Engineer: The target is a VOC family protein from Actinomycetes, possibly a single domain of it: MTSALHPKLLVSDADAAIDFYAKTLGATPTIRVADDHGVVNHAELTLGTAVLALAQSVEEWGWHDPASLGGSPVLVTANVSDPDATADRMVQLGGELVIPVEDRPYGKRQGRVRDPFGHLWVISGDLREGAAHPS

The starting minibinder is: GMTLYEQVIPSARKSIIEVNGKKYTPTSRQGKKYFIKFYRLMAGDMDDEEIREELLRMADKLERELQ

This is the structural model for those sequences.
Amino acid sequence: MTSALHPKLLVSDADAAIDFYAKTLGATPTIRVADDHGVVNHAELTLGTAVLALAQSVEEWGWHDPASLGGSPVLVTANVSDPDATADRMVQLGGELVIPVEDRPYGKRQGRVRDPFGHLWVISGDLREGAAHPS
Amino acid sequence: GMTLYEQVIPSARKSIIEVNGKKYTPTSRQGKKYFIKFYRLMAGDMDDEEIREELLRMADKLERELQ
């Protein structure tokens, strides 16, 4: 058994978030727990071997989404095969590009996107094919 | 209005759990197993002691029904 982390993201609209992460990250929705008013108290998606959990923010429970707080204390890194395409999909579906996707001197191709729910994503992948480490 | 307890507990009790597209209520054996896990997970998420204890009691009741 290998140790793992499963973040649980709080969002203003959990069903919209499930759809967004499925379409942008290619995550597969697996579990959805919702009450008779449609409030999703727990959901899970899988991305490769990772699990991304999320739930509807509920102010009365002290469960706040980043938009309601004016920011997020967390940067979540998504390691993806094509960081350009992933970030583009996020922006096309309502995200905001915060830092452009570029080859970085530490050997990764990375950008940063704020999703429509206020969560901050570092979209990370391998350097472009043929890129050399500059001397 | 409603207290936090009056919001959370009925919401949890009236939930539907969907696993890979299949919907469950706490009426079938498999549904009871999923709801036990959910109630215990939710109890771990809540700060309020009374809500935690009730969620755990709800899980224990379903567990007894499976025996």
């Amino acid at each position: 058994m290998t140790s793992a982390l499963h973040p649980k993201l709080l969002v203003s609209d959990a069903d919209a978030a499930i759809d967004f992460y499925a379409k942008t990250l290619g995550a597969t929705p697996t579990i959805r727990v919702a009450d008779d008013h449609g409030v999703v108290n727990h959901a899970e998606l899988t991305l490769g071997t990772a699990v991304l959990a999320l739930a509807q923010s509920v102010e009365e429970w002290g469960w706040h989404d980043p938009a309601s707080l004016g920011g997020s204390p967390v940067l979540v890194t998504a390691n993806v095969s094509d960081p350009d395409a992933t970030a583009d999909r996020m922006v096309q579906l309502g995200g905001e590009l915060v830092i452009p996707v570029e080859d970085r001197p530490y050997g990764k191709r990375q950008g940063r996107v704020r999703d429509p729910f206020g969560h901050l994503w570092v979209i990370s992948g391998d350097l472009r094919e043929g890129a050399a480490h500059p001397s | 209005g409603m207290t936090l307890y009056e919001q959370v507990i009925p919401s949890a009790r009236k939930s539907i759990i969907e696993v890979n597209g299949k919907k469950y209520t706490p009426t079938s054996r498999q549904g009871k197993k999923y709801f036990i896990k959910f109630y215990r997970l939710m109890a771990g998420d809540m700060d309020d002691e009374e809500i935690r204890e009730e969620l755990l009691r709800m899980a224990d009741k379903l567990e007894r029904e499976l025996q």

Analyst: All structures and changes in binding here are computed predictions, not measurements.

Engineer: The first trial changes binder serine 15 to threonine and leucine 41 to asparagine. Ser15 grazes the target's Val33 to Asp35 and Asn41, while Leu41 rests against its His42. What happens?

Analyst: The pair is predicted to be damaging, so the start remains the baseline. Position 41 loses steady contact, and binder Ser11 loses its hydrogen bond to target Asp35. Asparagine may be too polar to cover His42, though threonine could share the blame.

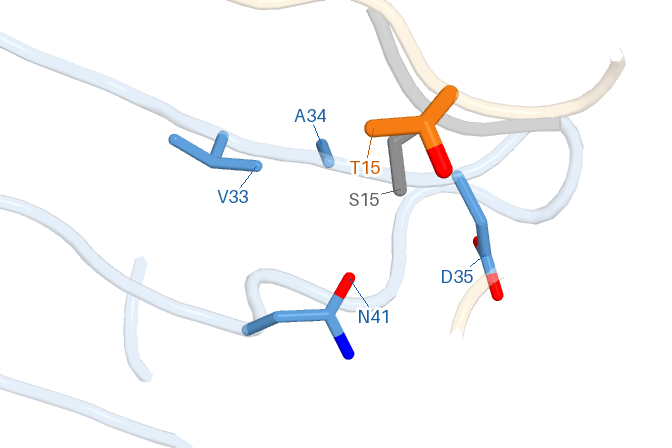
Serine 15 to threonine near target Val33, Ala34, Asp35 and Asn41, with the old side chain gray, the new orange and the target blue. These views use one predicted model apiece and draw its polar contacts as dashes; the description keeps to bonds found in a majority of the models.

Engineer: What about threonine 3 to serine with methionine 42 to leucine? Binder Thr3 has no steady target contact, and Met42 lies against target Trp61.

Analyst: These are predicted to be tolerated, but are not kept. Leu42 only brushes the target's Trp61 and Trp63, so a snug fit here may be dispensable.

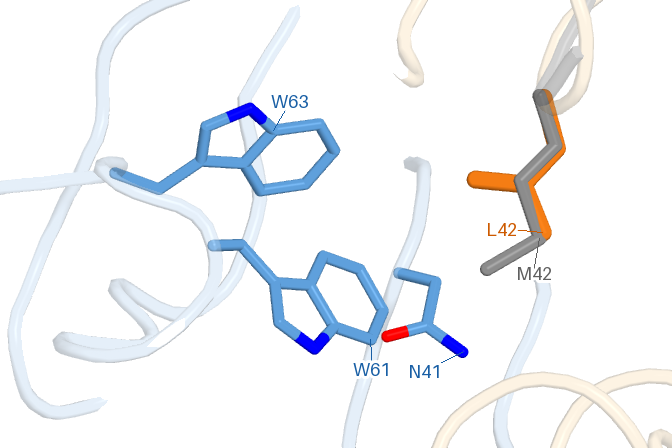
Methionine 42 to leucine beside target Asn41, Trp61 and Trp63.

Engineer: And tyrosine 5 to phenylalanine with serine 28 to threonine? Neither binder position steadily touches the target.

Analyst: The pair is predicted to be tolerated, and the baseline stays. Both remain off the interface, which probably explains the indifference.

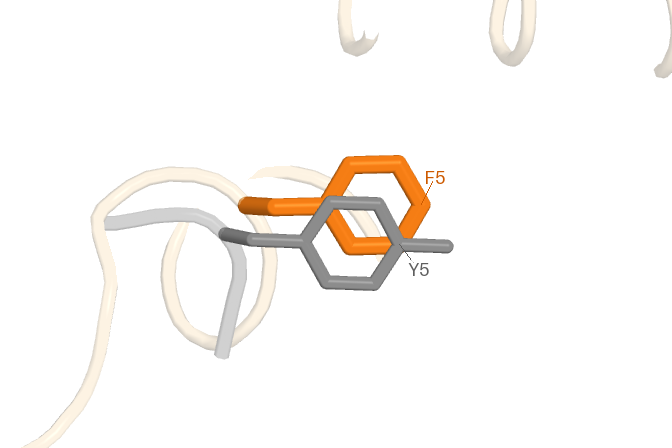
Tyrosine 5 to phenylalanine, with no target residue close enough to draw.

Engineer: Serine 28 to threonine returns with aspartate 45 to glutamate. Binder Asp45, in the second helix, forms a salt bridge with target Lys8 and leans on Trp63.

Analyst: This is predicted to be advantageous and becomes the baseline. Glu45 keeps both contacts, and Thr28 makes none. Glutamate's extra reach may ease the pairing with Lys8, though its effect is not isolated.

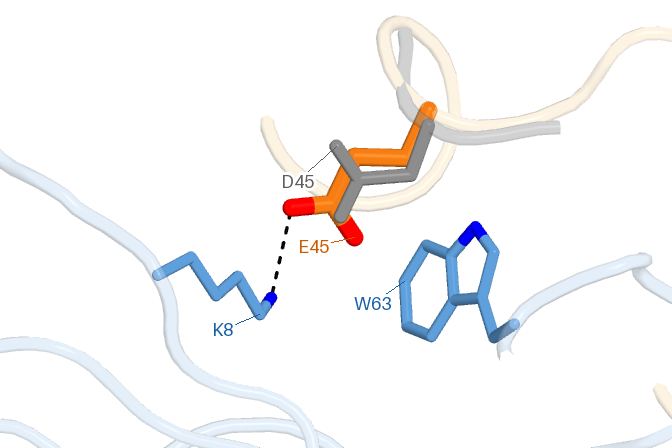
Aspartate 45 to glutamate beside target Lys8 and Trp63.

Engineer: Next come serine 15 to arginine and methionine 46 to glutamate, both in binder loops. Ser15 skims the target's Val33 to Asp35, and Met46 sits against its Trp61.

Analyst: Together they are predicted to be severely damaging, and are dropped. No reliable binding arrangement emerges. A charge may suit the tryptophan surface poorly, or arginine may crowd its loop.

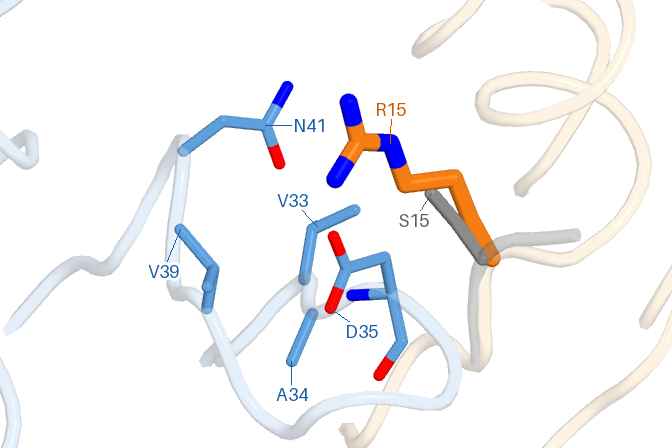
Serine 15 to arginine near target Val33, Ala34, Asp35 and Asn41.

Engineer: How about glutamate 18 to arginine and leucine 41 to histidine? Glu18, on the binder's strand, meets target Arg32 through a backbone hydrogen bond, packing and a salt bridge. Leu41 covers target His42.

Analyst: The combination is predicted to be damaging and is discarded. The backbone bond survives, but Arg18 puts a positive charge beside Arg32, suggesting repulsion. Binder His41 still touches His42, though its polar ring may fit less well.

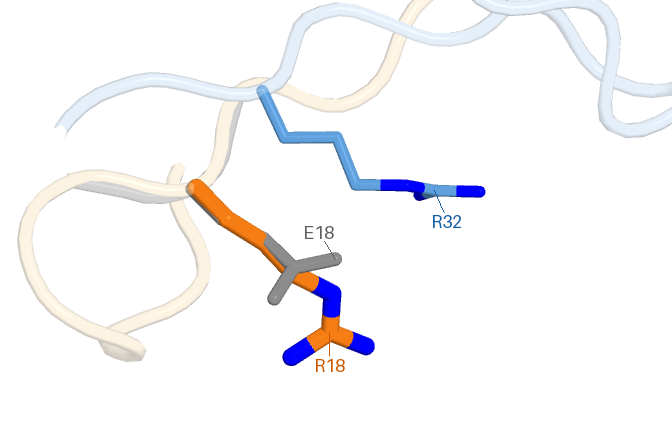
Glutamate 18 to arginine beside target Arg32.

Engineer: At the same positions, facing target Arg32 and His42, what about glutamate 18 to valine and leucine 41 to phenylalanine?

Analyst: That is predicted to be severely damaging, so neither stays. Val18 retains only the backbone bond, and Phe41 still meets His42. The contacts don't explain so large a drop, though a rigid ring may sit awkwardly at 41.

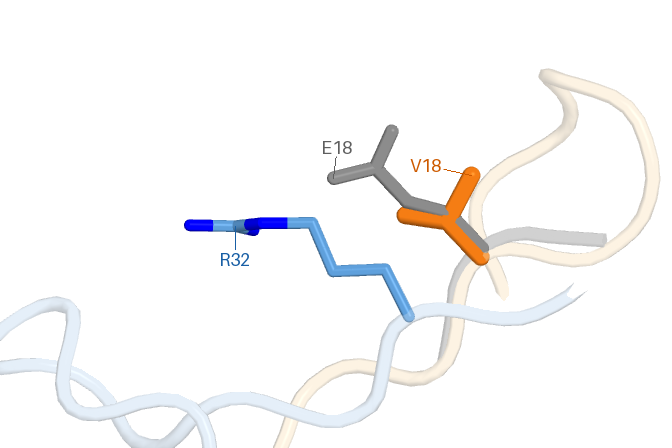
Glutamate 18 to valine beside target Arg32.

Engineer: Now take leucine 41 to tryptophan and methionine 46 to phenylalanine, where the old residues touch target His42 and Trp61 respectively.

Analyst: The pair is predicted to be damaging and is set aside. Phe46 keeps the Trp61 contact. Binder Trp41 spreads across His42 and Lys8, and Glu45 loses its salt bridge to that lysine, so the bulky ring probably intrudes.

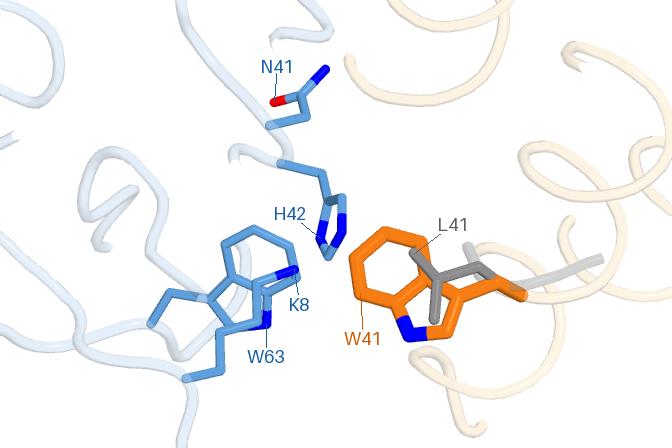
Leucine 41 to tryptophan among target Lys8, Asn41, His42 and Trp63.

Engineer: What of isoleucine 17 to valine and glutamate 18 to glutamine? These strand residues contact target Val33 and Arg32.

Analyst: They are predicted to be tolerated, leaving the baseline unchanged. Val17 still meets Val33, and Gln18 trades the salt bridge for a hydrogen bond, so the negative charge seems optional.

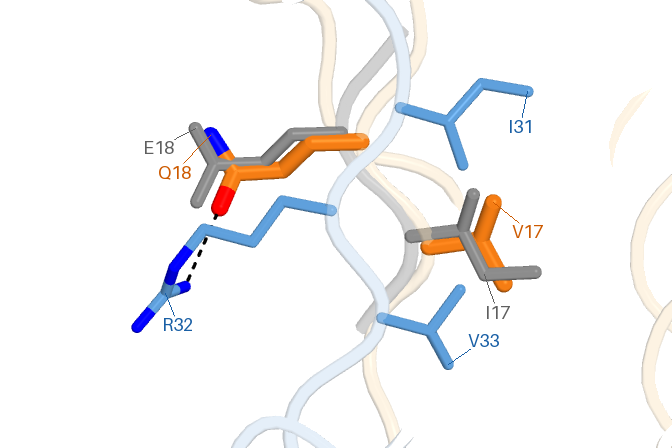
Isoleucine 17 to valine and glutamate 18 to glutamine by target Ile31, Arg32 and Val33.

Engineer: And isoleucine 17 to tyrosine with glutamate 18 to methionine, opposite the same target residues?

Analyst: This too is predicted to be tolerated, without being adopted. Tyr17 reaches target Ile31 as well as Val33, while Met18 lies along Arg32 and keeps the backbone bond. The strand pairing probably matters more than the exact side chains.

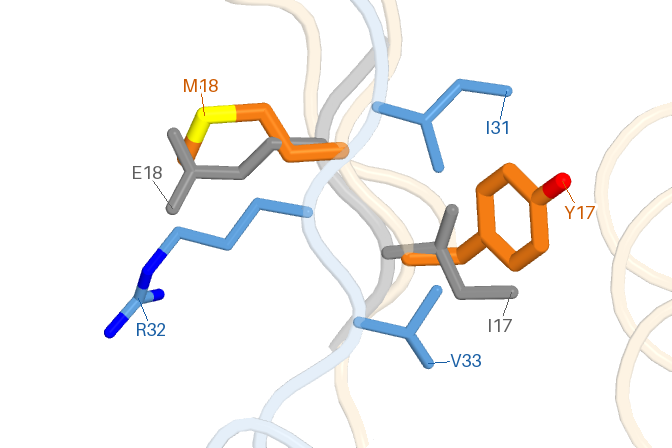
Isoleucine 17 to tyrosine and glutamate 18 to methionine by target Ile31, Arg32 and Val33.

Engineer: Consider leucine 4 to valine and leucine 41 to methionine. Leu4, in the first helix, touches target Glu60 and Trp61, and Leu41 touches His42.

Analyst: The replacements are predicted to be tolerated, and the baseline holds. Those contacts all persist. Methionine is nonpolar and flexible, so it plausibly fills leucine's space better than a ring.

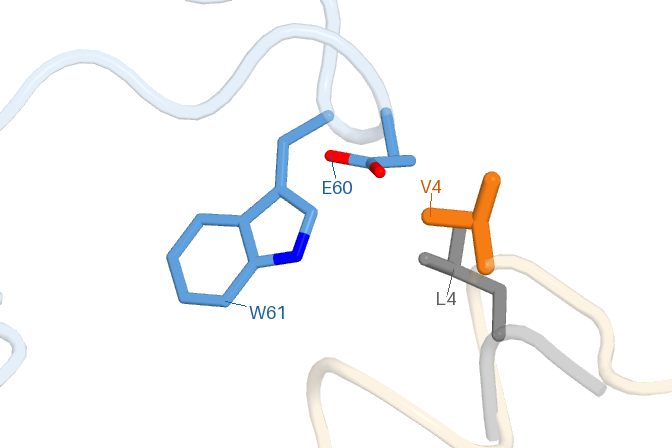
Leucine 4 to valine beside target Glu60 and Trp61.

Engineer: What about serine 15 to aspartate and phenylalanine 38 to histidine? Ser15 lightly touches the target's Val33 to Asp35, and Phe38 rests on its Val33.

Analyst: The pair is predicted to be tolerated but is not retained. Both new residues contact Val33, and Asp15 hydrogen bonds to the Asp35 backbone. Binder Arg13 gains a salt bridge to Asp35 as Ser11 lets go, so the changes may cancel.

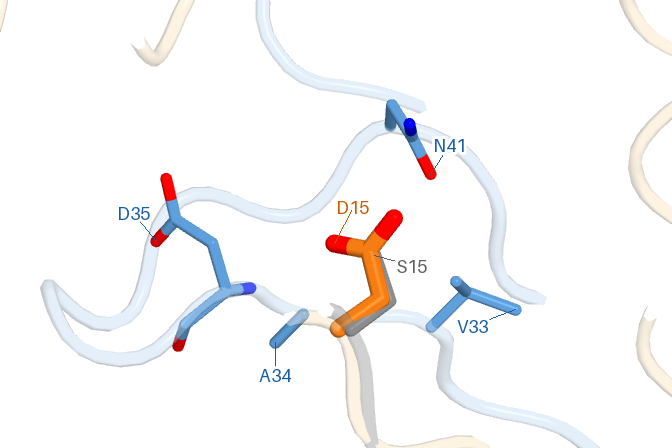
Serine 15 to aspartate near target Val33, Ala34, Asp35 and Asn41.

Engineer: This trial pairs threonine 3 to serine with methionine 46 to phenylalanine. Thr3 is off the interface, and Met46 touches target Trp61.

Analyst: It is predicted to be advantageous, giving a new baseline. Phe46 contacts both Trp61 and Trp63, while Ser3 stays clear. The ring bridging two tryptophans is the likelier cause, which suggests binder Trp41 was the problem earlier.

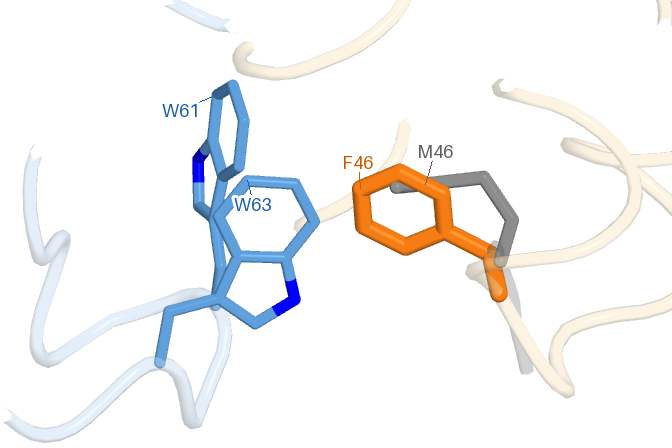
Methionine 46 to phenylalanine beside target Trp61 and Trp63.

Engineer: How do isoleucine 17 to glutamate and phenylalanine 38 to leucine fare? Both old residues press on target Val33, and Phe38 also meets target Asn41.

Analyst: They are predicted to be severely damaging and are rejected. The binder has no dependable placement. A charge against nonpolar Val33 is a plausible cause, though leucine may contribute.

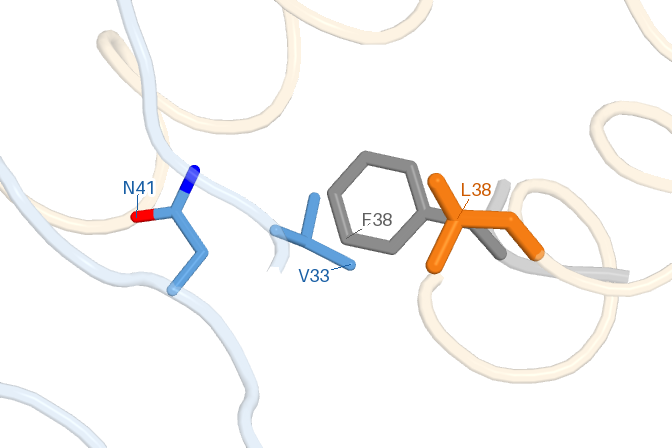
Phenylalanine 38 to leucine, overlaid on the baseline pose, near target Val33 and Asn41.

Engineer: And isoleucine 16 to valine with isoleucine 17 to valine? Ile16 bonds backbone to backbone with target Ala34, and Ile17 touches Val33.

Analyst: These are predicted to be tolerated, with no change of baseline. Both interactions remain, probably because valine is similarly branched and suits strands.

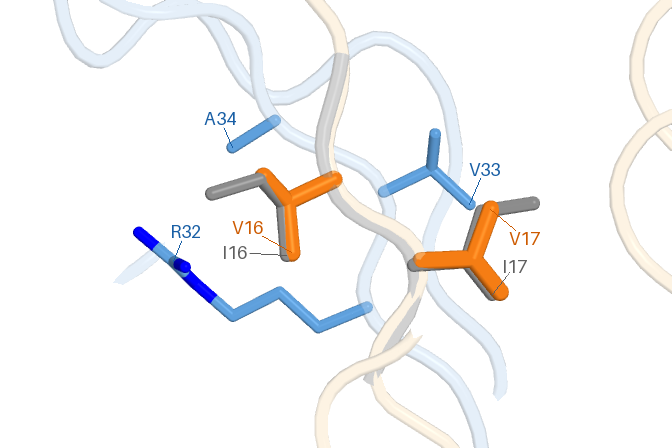
Isoleucines 16 and 17 to valine along target Arg32, Val33 and Ala34.

Engineer: What about glutamine 7 to alanine and asparagine 20 to glutamine? Gln7 hydrogen bonds to target Trp61, and Asn20 shares a backbone bond with target Thr30.

Analyst: The pair is predicted to be damaging and is left behind. Gln20 preserves the backbone bond, but Ala7 scarcely reaches Trp61, making the lost hydrogen bond the likelier cost.

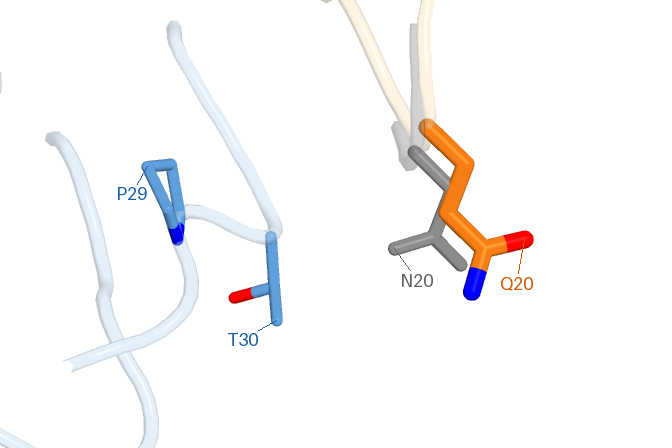
Asparagine 20 to glutamine near target Pro29 and Thr30.

Engineer: Then there are glutamate 18 to isoleucine and phenylalanine 38 to isoleucine. Glu18 lies along target Arg32 with a backbone bond, and Phe38 touches target Val33 and Asn41.

Analyst: This is predicted to be tolerated, and the baseline stands. Ile18 keeps only the backbone bond, and Ile38 only the Val33 contact. In hindsight, Phe41 and Glu17 look more suspect for the earlier large drops than Val18 and Leu38.

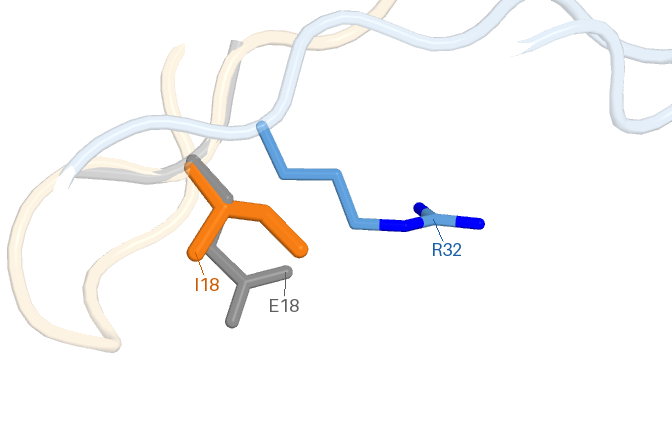
Glutamate 18 to isoleucine beside target Arg32.

Engineer: Which design is best overall?

Analyst: The one carrying Ser3, Thr28, Glu45 and Phe46, predicted to be strongly advantageous over the start, with a confidently modelled interface: GMSLYEQVIPSARKSIIEVNGKKYTPTTRQGKKYFIKFYRLMAGEFDDEEIREELLRMADKLERELQ

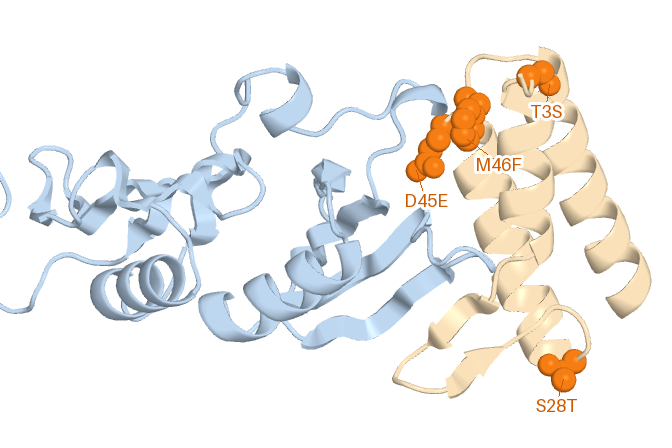
The final complex, with the target pale blue, the binder pale orange and the changed side chains as orange spheres.

Engineer: What does this target want from a binder?

Analyst: The predictions favor backbone pairing of binder positions 16, 18 and 20 with target Ala34, Arg32 and Thr30, and uncharged side chains at 17 and 38 over Val33. Around the target's Trp61 and Trp63, they favor nonpolar residues at 4, 8 and 42, glutamine at 7 and phenylalanine at 46. Glutamate at 45 pairs with target Lys8, and leucine or methionine at 41 suits His42.

With the caveat that replacements came in pairs, the predictions disfavor rings or polar groups at 41, arginine at 15 or 18, glutamate at 17 or 46, and alanine at 7.